# Recognizing an arginine-edged patch on a UPF0102 protein

A protein surface that mixes nonpolar side chains with arginines poses two problems at once. A partner must shield the hydrocarbon from water while leaving each charge either solvated or paired. The target here, UPF0102 protein SAMN05421880_10498 from Pseudomonadota, presents such a surface on a helix and its neighbouring loops, and the binder is a helical miniprotein of 75 residues.

Target sequence, possibly one domain of the protein: MKGSDAEHLAAQFLQRQHLILIEKNYRCRFGEIDLIMRDDTVLVFVEVRMRSNNSFGGAAASITTTKQGKLIRAARHYLIQLNVVPACRFDVVLLTGTHNPEIRWIKNAFGE

Starting binder: SMSLEAYRLLVKLFLSWIEMEGIPDNIDDKEALKVFREFVKDAGLEKAALANPKISRKSEREFLKFFREFKRENQ

Here is the predicted structure of the unmutated complex.
Amino acid sequence: MKGSDAEHLAAQFLQRQHLILIEKNYRCRFGEIDLIMRDDTVLVFVEVRMRSNNSFGGAAASITTTKQGKLIRAARHYLIQLNVVPACRFDVVLLTGTHNPEIRWIKNAFGE
Amino acid sequence: SMSLEAYRLLVKLFLSWIEMEGIPDNIDDKEALKVFREFVKDAGLEKAALANPKISRKSEREFLKFFREFKRENQ
Repeated sequence: MKGSDAEHLAAQFLQRQHLILIEKNYRCRFGEIDLIMRDDTVLVFVEVRMRSNNSFGGAAASITTTKQGKLIRAARHYLIQLNVVPACRFDVVLLTGTHNPEIRWIKNAFGE
Repeated sequence: SMSLEAYRLLVKLFLSWIEMEGIPDNIDDKEALKVFREFVKDAGLEKAALANPKISRKSEREFLKFFREFKRENQ
């Protein structure tokens, strides 16, 4: 399963959870954000992760300090360009499996 | 126009970038402003930073204030 397919499935899943898609694949020189969603008044930055099986349970949802830093800096870059800086959070969507993947949504996966 | 909150995020982003780039701690304020302007240009944030001309001079003073605090804290 390609990364773009995983991001599409994650976006569809979150939309079914009543989040609004704002942007896909935001990129700047400091990093990238897979999905930017809105949950009511809260802006949600989403990292989409894939794995082929469930060999590593909760550990697979963890994001390295380096990756967290890149995501935070990319989010700051995005927020700088808004007229009003909204409340925000960072979520992870984990897809497990290569065919008909299971989807796990981890709200507030890490802090700023 | 850029809000104070957005400006504070811009300064935080710049300070993170300086740390990652290993900018020497002995540069003077004139050089620091030069580096800050290049950072803003490089990041594609010129329009956001310069959207309010009346704030741009205030933005430079605020930048120098935070930059001096950054140097002191990372002494």

All structures and binding effects described here are predicted by computation, and none is an experimental observation.

In the starting model, binder helix 1 lies across target F30, R73, H77, L79, I80 and V85. Helix 2 meets the target loop carrying R29 and F30, and helix 3 reaches target H77, I80 and Q81. Each variant is made from the best design so far, called the baseline, and compared with it. Residues belong to the binder unless marked as the target's.

## 1. D42W

With D42W, predicted binding is far weaker. D42, in helix 2, rests against target R29 and forms a salt bridge with it, whereas the variant cannot be placed reliably on the target. Tryptophan can stack on arginine, but here that possibility apparently does not make up for a compact negative charge.

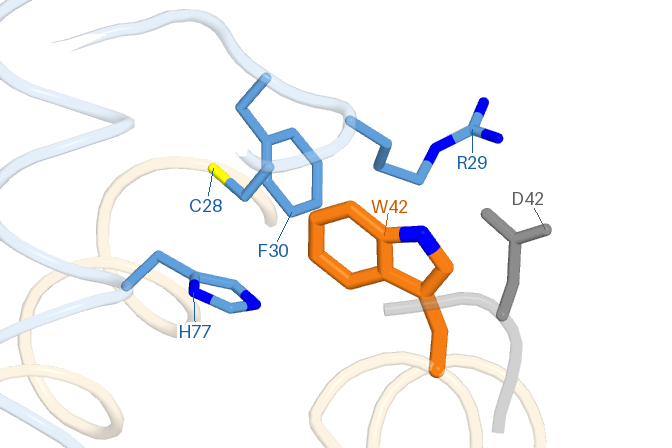
D42W overlaid on the baseline pose, with the old side chain in gray, the new one in orange, and target R29, F30 and H77 in blue. Each close-up shows one of several predicted models, with close polar atoms joined by dashes; the text follows the consensus of the predictions, so the two can differ.

## 2. L13R and W17Y

L13R with W17Y has a large negative predicted effect. In helix 1, L13 nestles among target F30, R73, H77 and I80, and W17 also covers target F30. No dependable complex emerges after the change. An arginine beside target R73 could be repelled, although its share cannot be separated from that of the smaller ring at position 17.

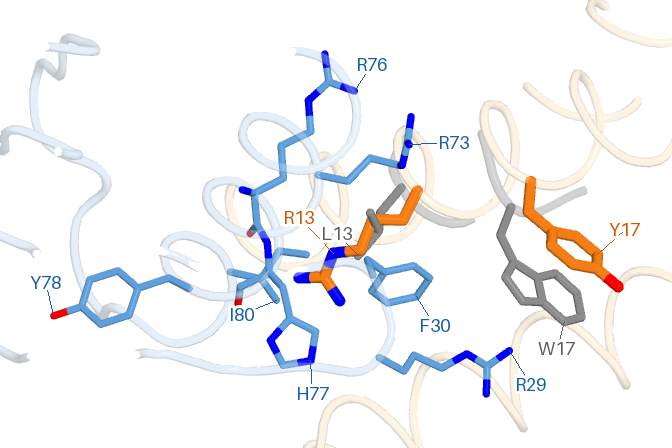
L13R and W17Y overlaid on the baseline pose, near target F30, R73, H77 and I80.

## 3. S1K and S3Y

The variant carrying S1K and S3Y is expected to be a much weaker binder. Both N-terminal serines only graze target N83, with S3 also brushing target V85, and the variant's position is uncertain. Such marginal contacts do not explain so large a loss.

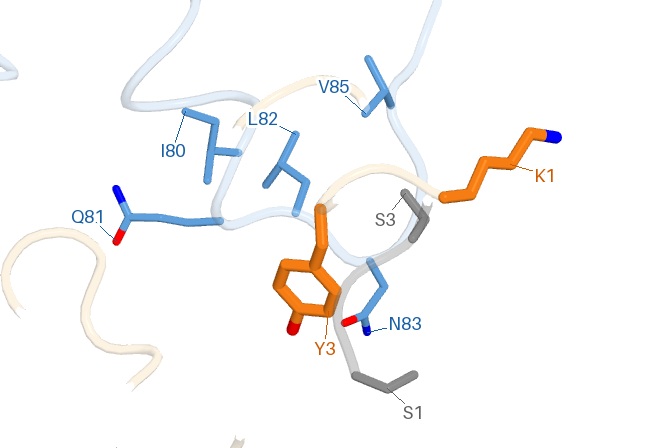
S1K and S3Y overlaid on the baseline pose, beside target Q81, N83 and V85.

## 4. K12L

K12L gives higher predicted affinity and enters the baseline. The lysine in helix 1 hardly reaches target R76, while the leucine settles against it. Arginine has a hydrocarbon stem beneath its charged tip, and leucine plausibly offers it a nonpolar neighbour while removing a like charge. Elsewhere, L45 loses its contact with target I80.

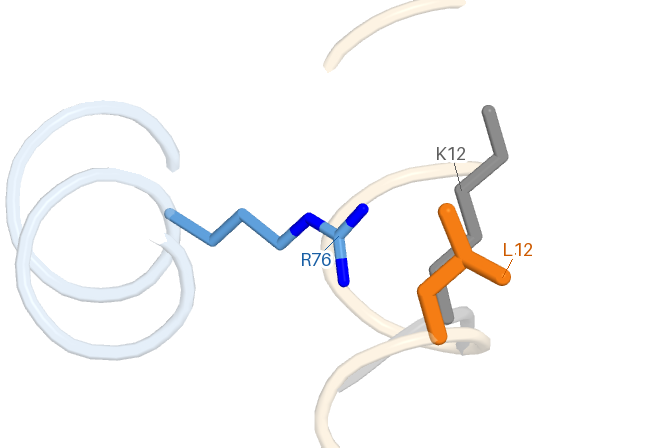
K12L beside target R76.

## 5. S16A and L45H

Together, S16A and L45H are predicted to be severely damaging. In the baseline, S16 of helix 1 touches target R73, and L45 of helix 3 lies against target H77 and Q81. The variant has no well-defined binding mode. The lost hydroxyl, the polar ring replacing leucine, or both could be responsible.

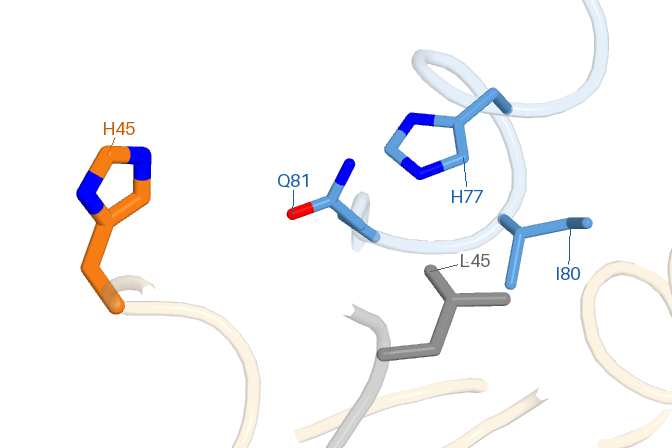
L45H overlaid on the baseline pose, with target H77, I80 and Q81.

## 6. L45N

Predicted affinity is far lower with L45N. The leucine's contacts with target H77 and Q81 give way to an unresolved arrangement. Asparagine is branched like leucine but strongly polar, which suggests that this position needs nonpolar surface even though its target neighbours can form hydrogen bonds.

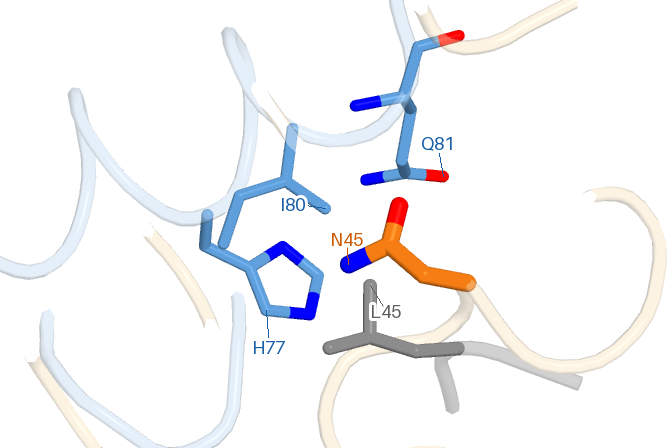
L45N overlaid on the baseline pose, facing target H77, I80 and Q81.

## 7. L9Y and D42E

For L9Y combined with D42E, the predicted effect is negative. L9, in helix 1, fits among target R76, L79, I80 and V85, while D42 pairs with target R29. Neither replacement can be assigned reliable contacts. One adds bulk and the other lengthens an acid by a methylene group, and this variant alone cannot apportion the loss.

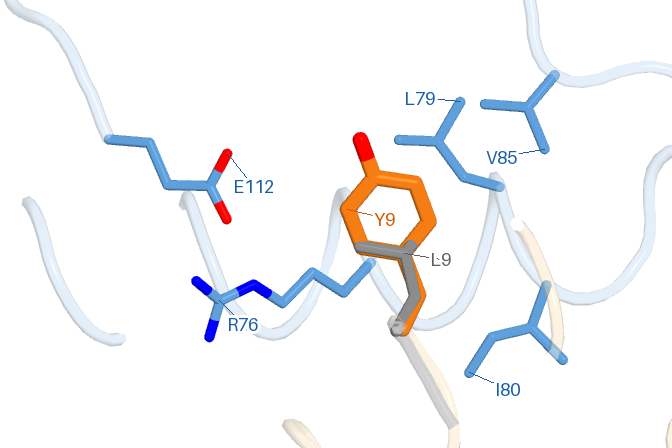
L9Y among target R76, L79, I80 and V85.

## 8. L9Y

On its own, L9Y is predicted to be tolerated, with essentially no change, and the baseline keeps leucine. Tyrosine maintains the contacts with target R76, L79 and I80 but gives up target V85, so there seems to be room for a ring. This points to D42E, alone or in combination, as the liability in variant 7.

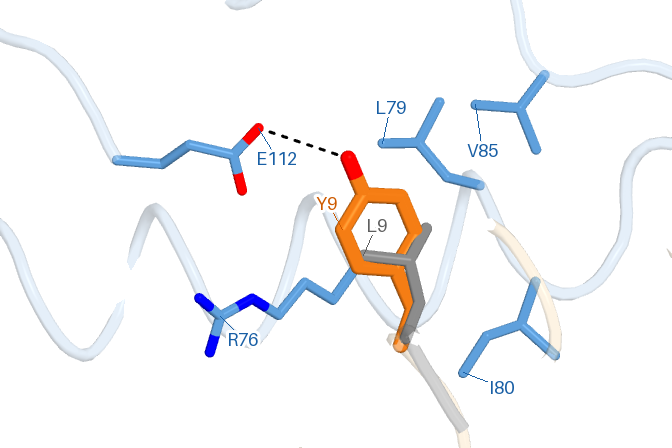
L9Y with target R76, L79, I80, V85 and E112.

## 9. L13M

L13M makes predicted binding much weaker. Leucine sits centrally between target F30, R73, H77 and I80, and with methionine the model finds no convincing placement. Both residues are nonpolar and similar in volume, so the branched shape of leucine probably fills this space better than a flexible, unbranched chain.

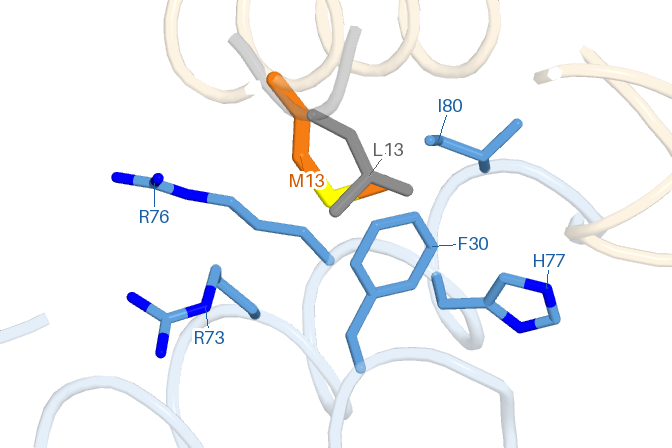
L13M overlaid on the baseline pose, amid target F30, R73, H77 and I80.

## 10. L10F and D42Q

A large drop in predicted affinity follows L10F with D42Q. In the baseline, L10 of helix 1 leans on target I80 and D42 bridges to target R29, but the variant's contacts are indeterminate. Neutral glutamine cannot form that salt bridge, and phenylalanine may crowd its surroundings. Either could contribute.

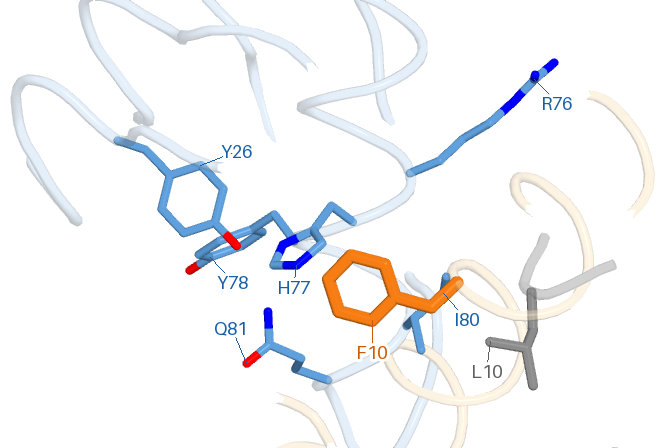
L10F overlaid on the baseline pose, near target H77, I80 and Q81.

## 11. L13H and M20D

The pair L13H and M20D is predicted to be highly damaging. Both original helix 1 residues touch target F30, with L13 also meeting target R73, H77 and I80. The variant lacks a trustworthy bound structure. Histidine and aspartate are harder to strip of water, so they probably make poor cover for a phenyl ring, though their effects are not separated here.

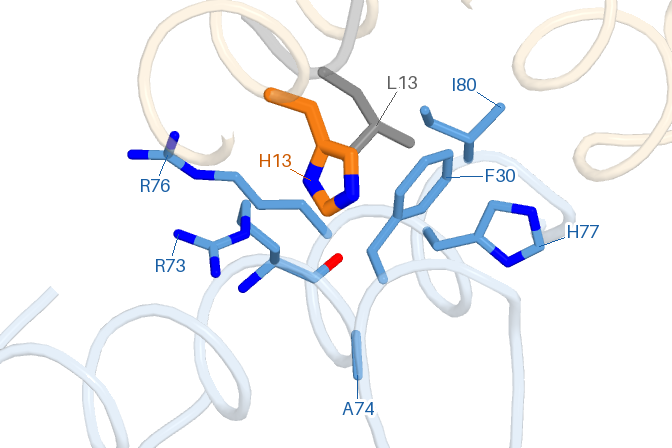
L13H among target F30, R73, H77 and I80.

## 12. D42S

D42S is expected to produce a far weaker binder. Serine cannot keep the salt bridge to target R29, and the binding geometry becomes uncertain. Since a small neutral residue and the bulky tryptophan both fare badly, loss of charge is the simplest shared explanation.

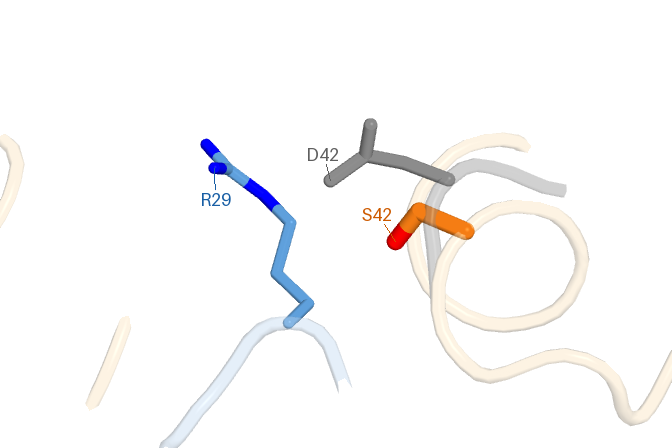
D42S overlaid on the baseline pose, opposite target R29.

## 13. A43H

The predicted effect of A43H is strongly negative. A43, in helix 2, tucks against target F30 while its backbone forms a hydrogen bond with target H77. With histidine, no clear docking is found. A backbone hydrogen bond demands close approach, which a ring in place of a methyl group probably obstructs.

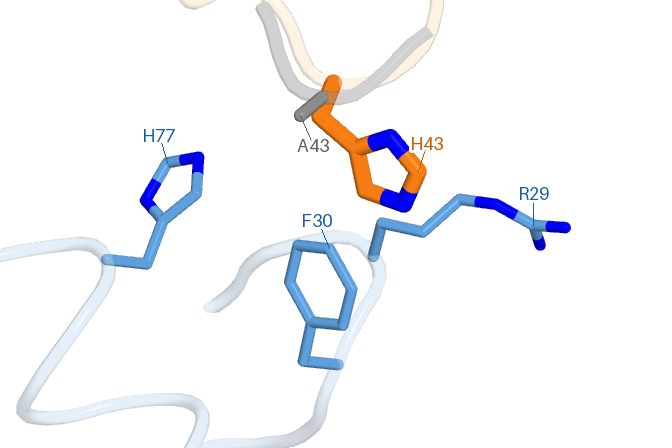
A43H overlaid on the baseline pose, with target R29, F30 and H77.

## 14. S3Q and E21D

With S3Q and E21D, predicted affinity is much lower. In this baseline, S3 merely skims target V85, whereas E21 of helix 1 forms a salt bridge with target R29. The variant's placement is unreliable. The shorter aspartate may fall short of the arginine, but position 3 also changes in the unfavorable variant 3, so S3Q cannot be dismissed.

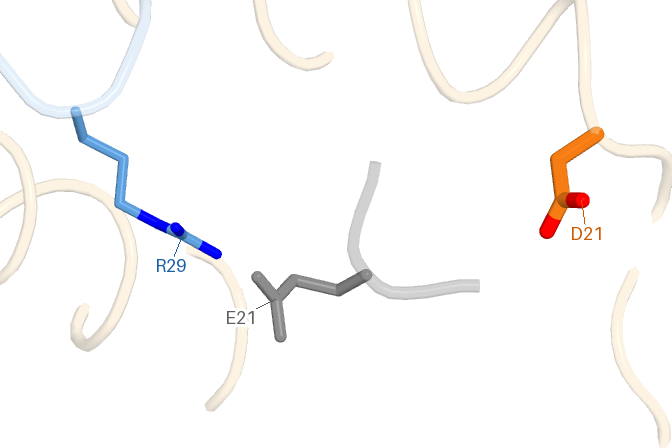
E21D overlaid on the baseline pose, beside target R29.

## 15. L50F and S59T

With L50F and S59T, predicted binding is far stronger, and both substitutions join the baseline. Position 50 lies in a loop and position 59 in helix 4, and neither holds a steady contact with the target before or after. Elsewhere, L45 regains target I80. The larger side chains might adjust the binder's own packing and thus the seating of helix 3, but the contacts do not account for the size of the gain or show which substitution supplies it.

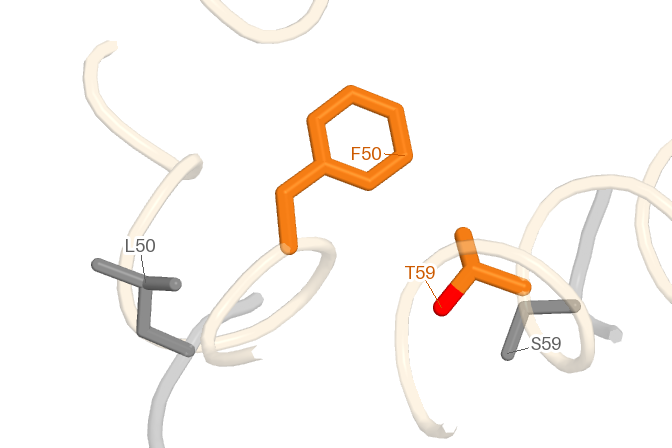
L50F and S59T, with the earlier binder overlaid on the variant's pose and no target residue close enough to draw.

## 16. S16L and W17L

Introducing S16L and W17L lowers predicted affinity sharply. S16 adjoins target R73 and W17 lies on target F30, but with the leucines the complex is poorly defined. Position 16 may lack room, or position 17 may need its broad aromatic face. Both variants that remove W17 fare badly, yet each carries another substitution.

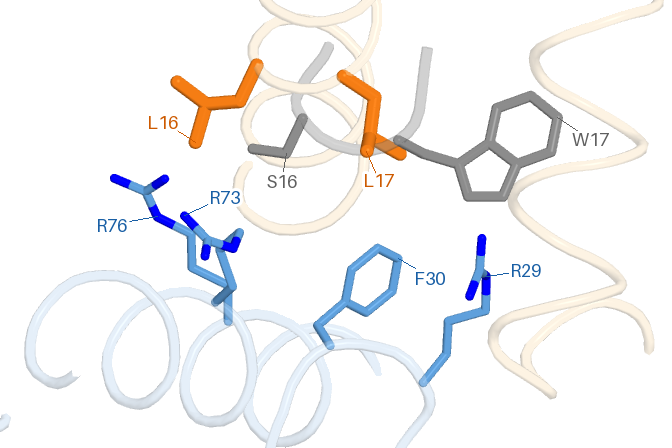
S16L and W17L overlaid on the baseline pose, near target R29, F30, R73 and R76.

## 17. L45H

L45H alone is predicted to be very damaging. Leucine here contacts target H77, I80 and Q81, while histidine leaves the binding mode in doubt. As with asparagine, a more polar side chain appears unable to replace the aliphatic one. L45H could therefore suffice to explain variant 5, leaving the effect of S16A unknown.

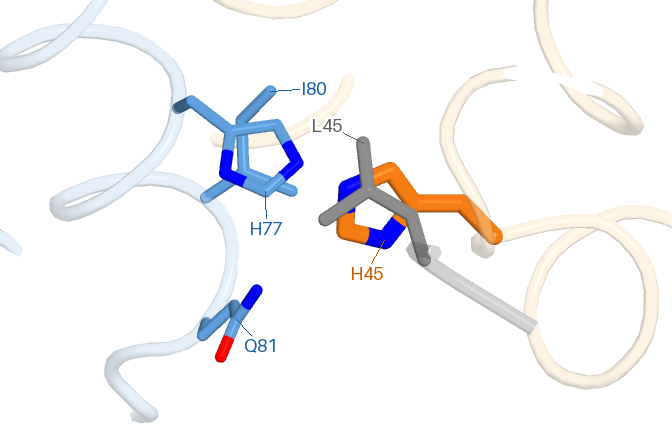
L45H next to target H77, I80 and Q81.

## 18. V11F and V40I

V11F with V40I is predicted to be advantageous, and both are kept. Neither position 11 in helix 1 nor position 40 in helix 2 engages the target consistently, before or after. Both gain nonpolar bulk, which might brace the helices, but direct contacts offer no explanation and neither substitution can be credited alone.

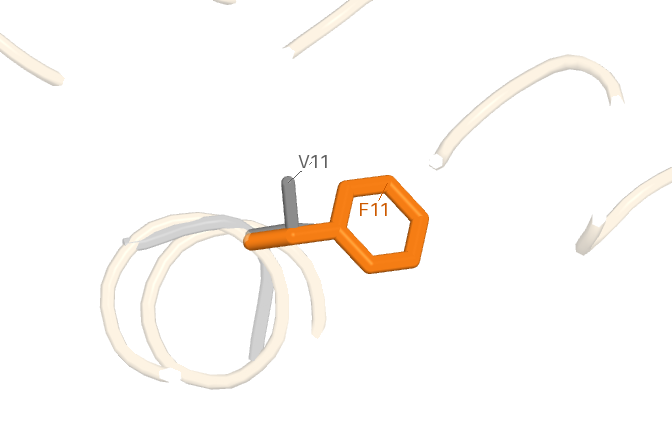
V11F, with no target residue close enough to draw.

## The resulting design

The best design overall is variant 18, which carries V11F, K12L, V40I, L50F and S59T. Its predicted binding is far stronger than that of the starting binder, and its interface is modelled with confidence.

Final sequence: SMSLEAYRLLFLLFLSWIEMEGIPDNIDDKEALKVFREFIKDAGLEKAAFANPKISRKTEREFLKFFREFKRENQ

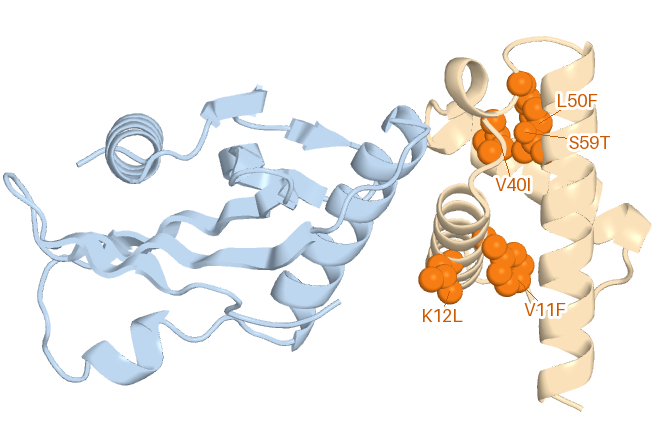
The whole final complex, with the target in pale blue, the binder in pale orange and the side chains that differ from the start as orange spheres.

## What this target wants from a binder

The predictions favor a nonpolar stripe on helix 1, laid along the target helix. L13 is central, and even methionine is a poor substitute. L9 and L10 cover target I80, with tyrosine tolerated at position 9, and leucine is preferred to lysine at position 12, beside target R76. On helix 3, L45 meets target H77 and Q81, where neither asparagine nor histidine serves.

At the target loop, the favored design surrounds target F30 with L13, W17, M20, F39 and A43, and offers target R29 the carboxylates of E21 and D42. Single substitutions support aspartate at position 42 and a small side chain at position 43. The case for L10, S16, W17, M20 and E21 is less direct, because they change only alongside other residues.

The predictions argue against neutralizing D42, crowding A43, reshaping L13 or making position 45 polar. They also suggest caution in changing the length of either acid or altering the N-terminal serines. Away from the interface, they favor F50 with T59 and F11 with I40, possibly because these pairs support the fold that presents the binding surface.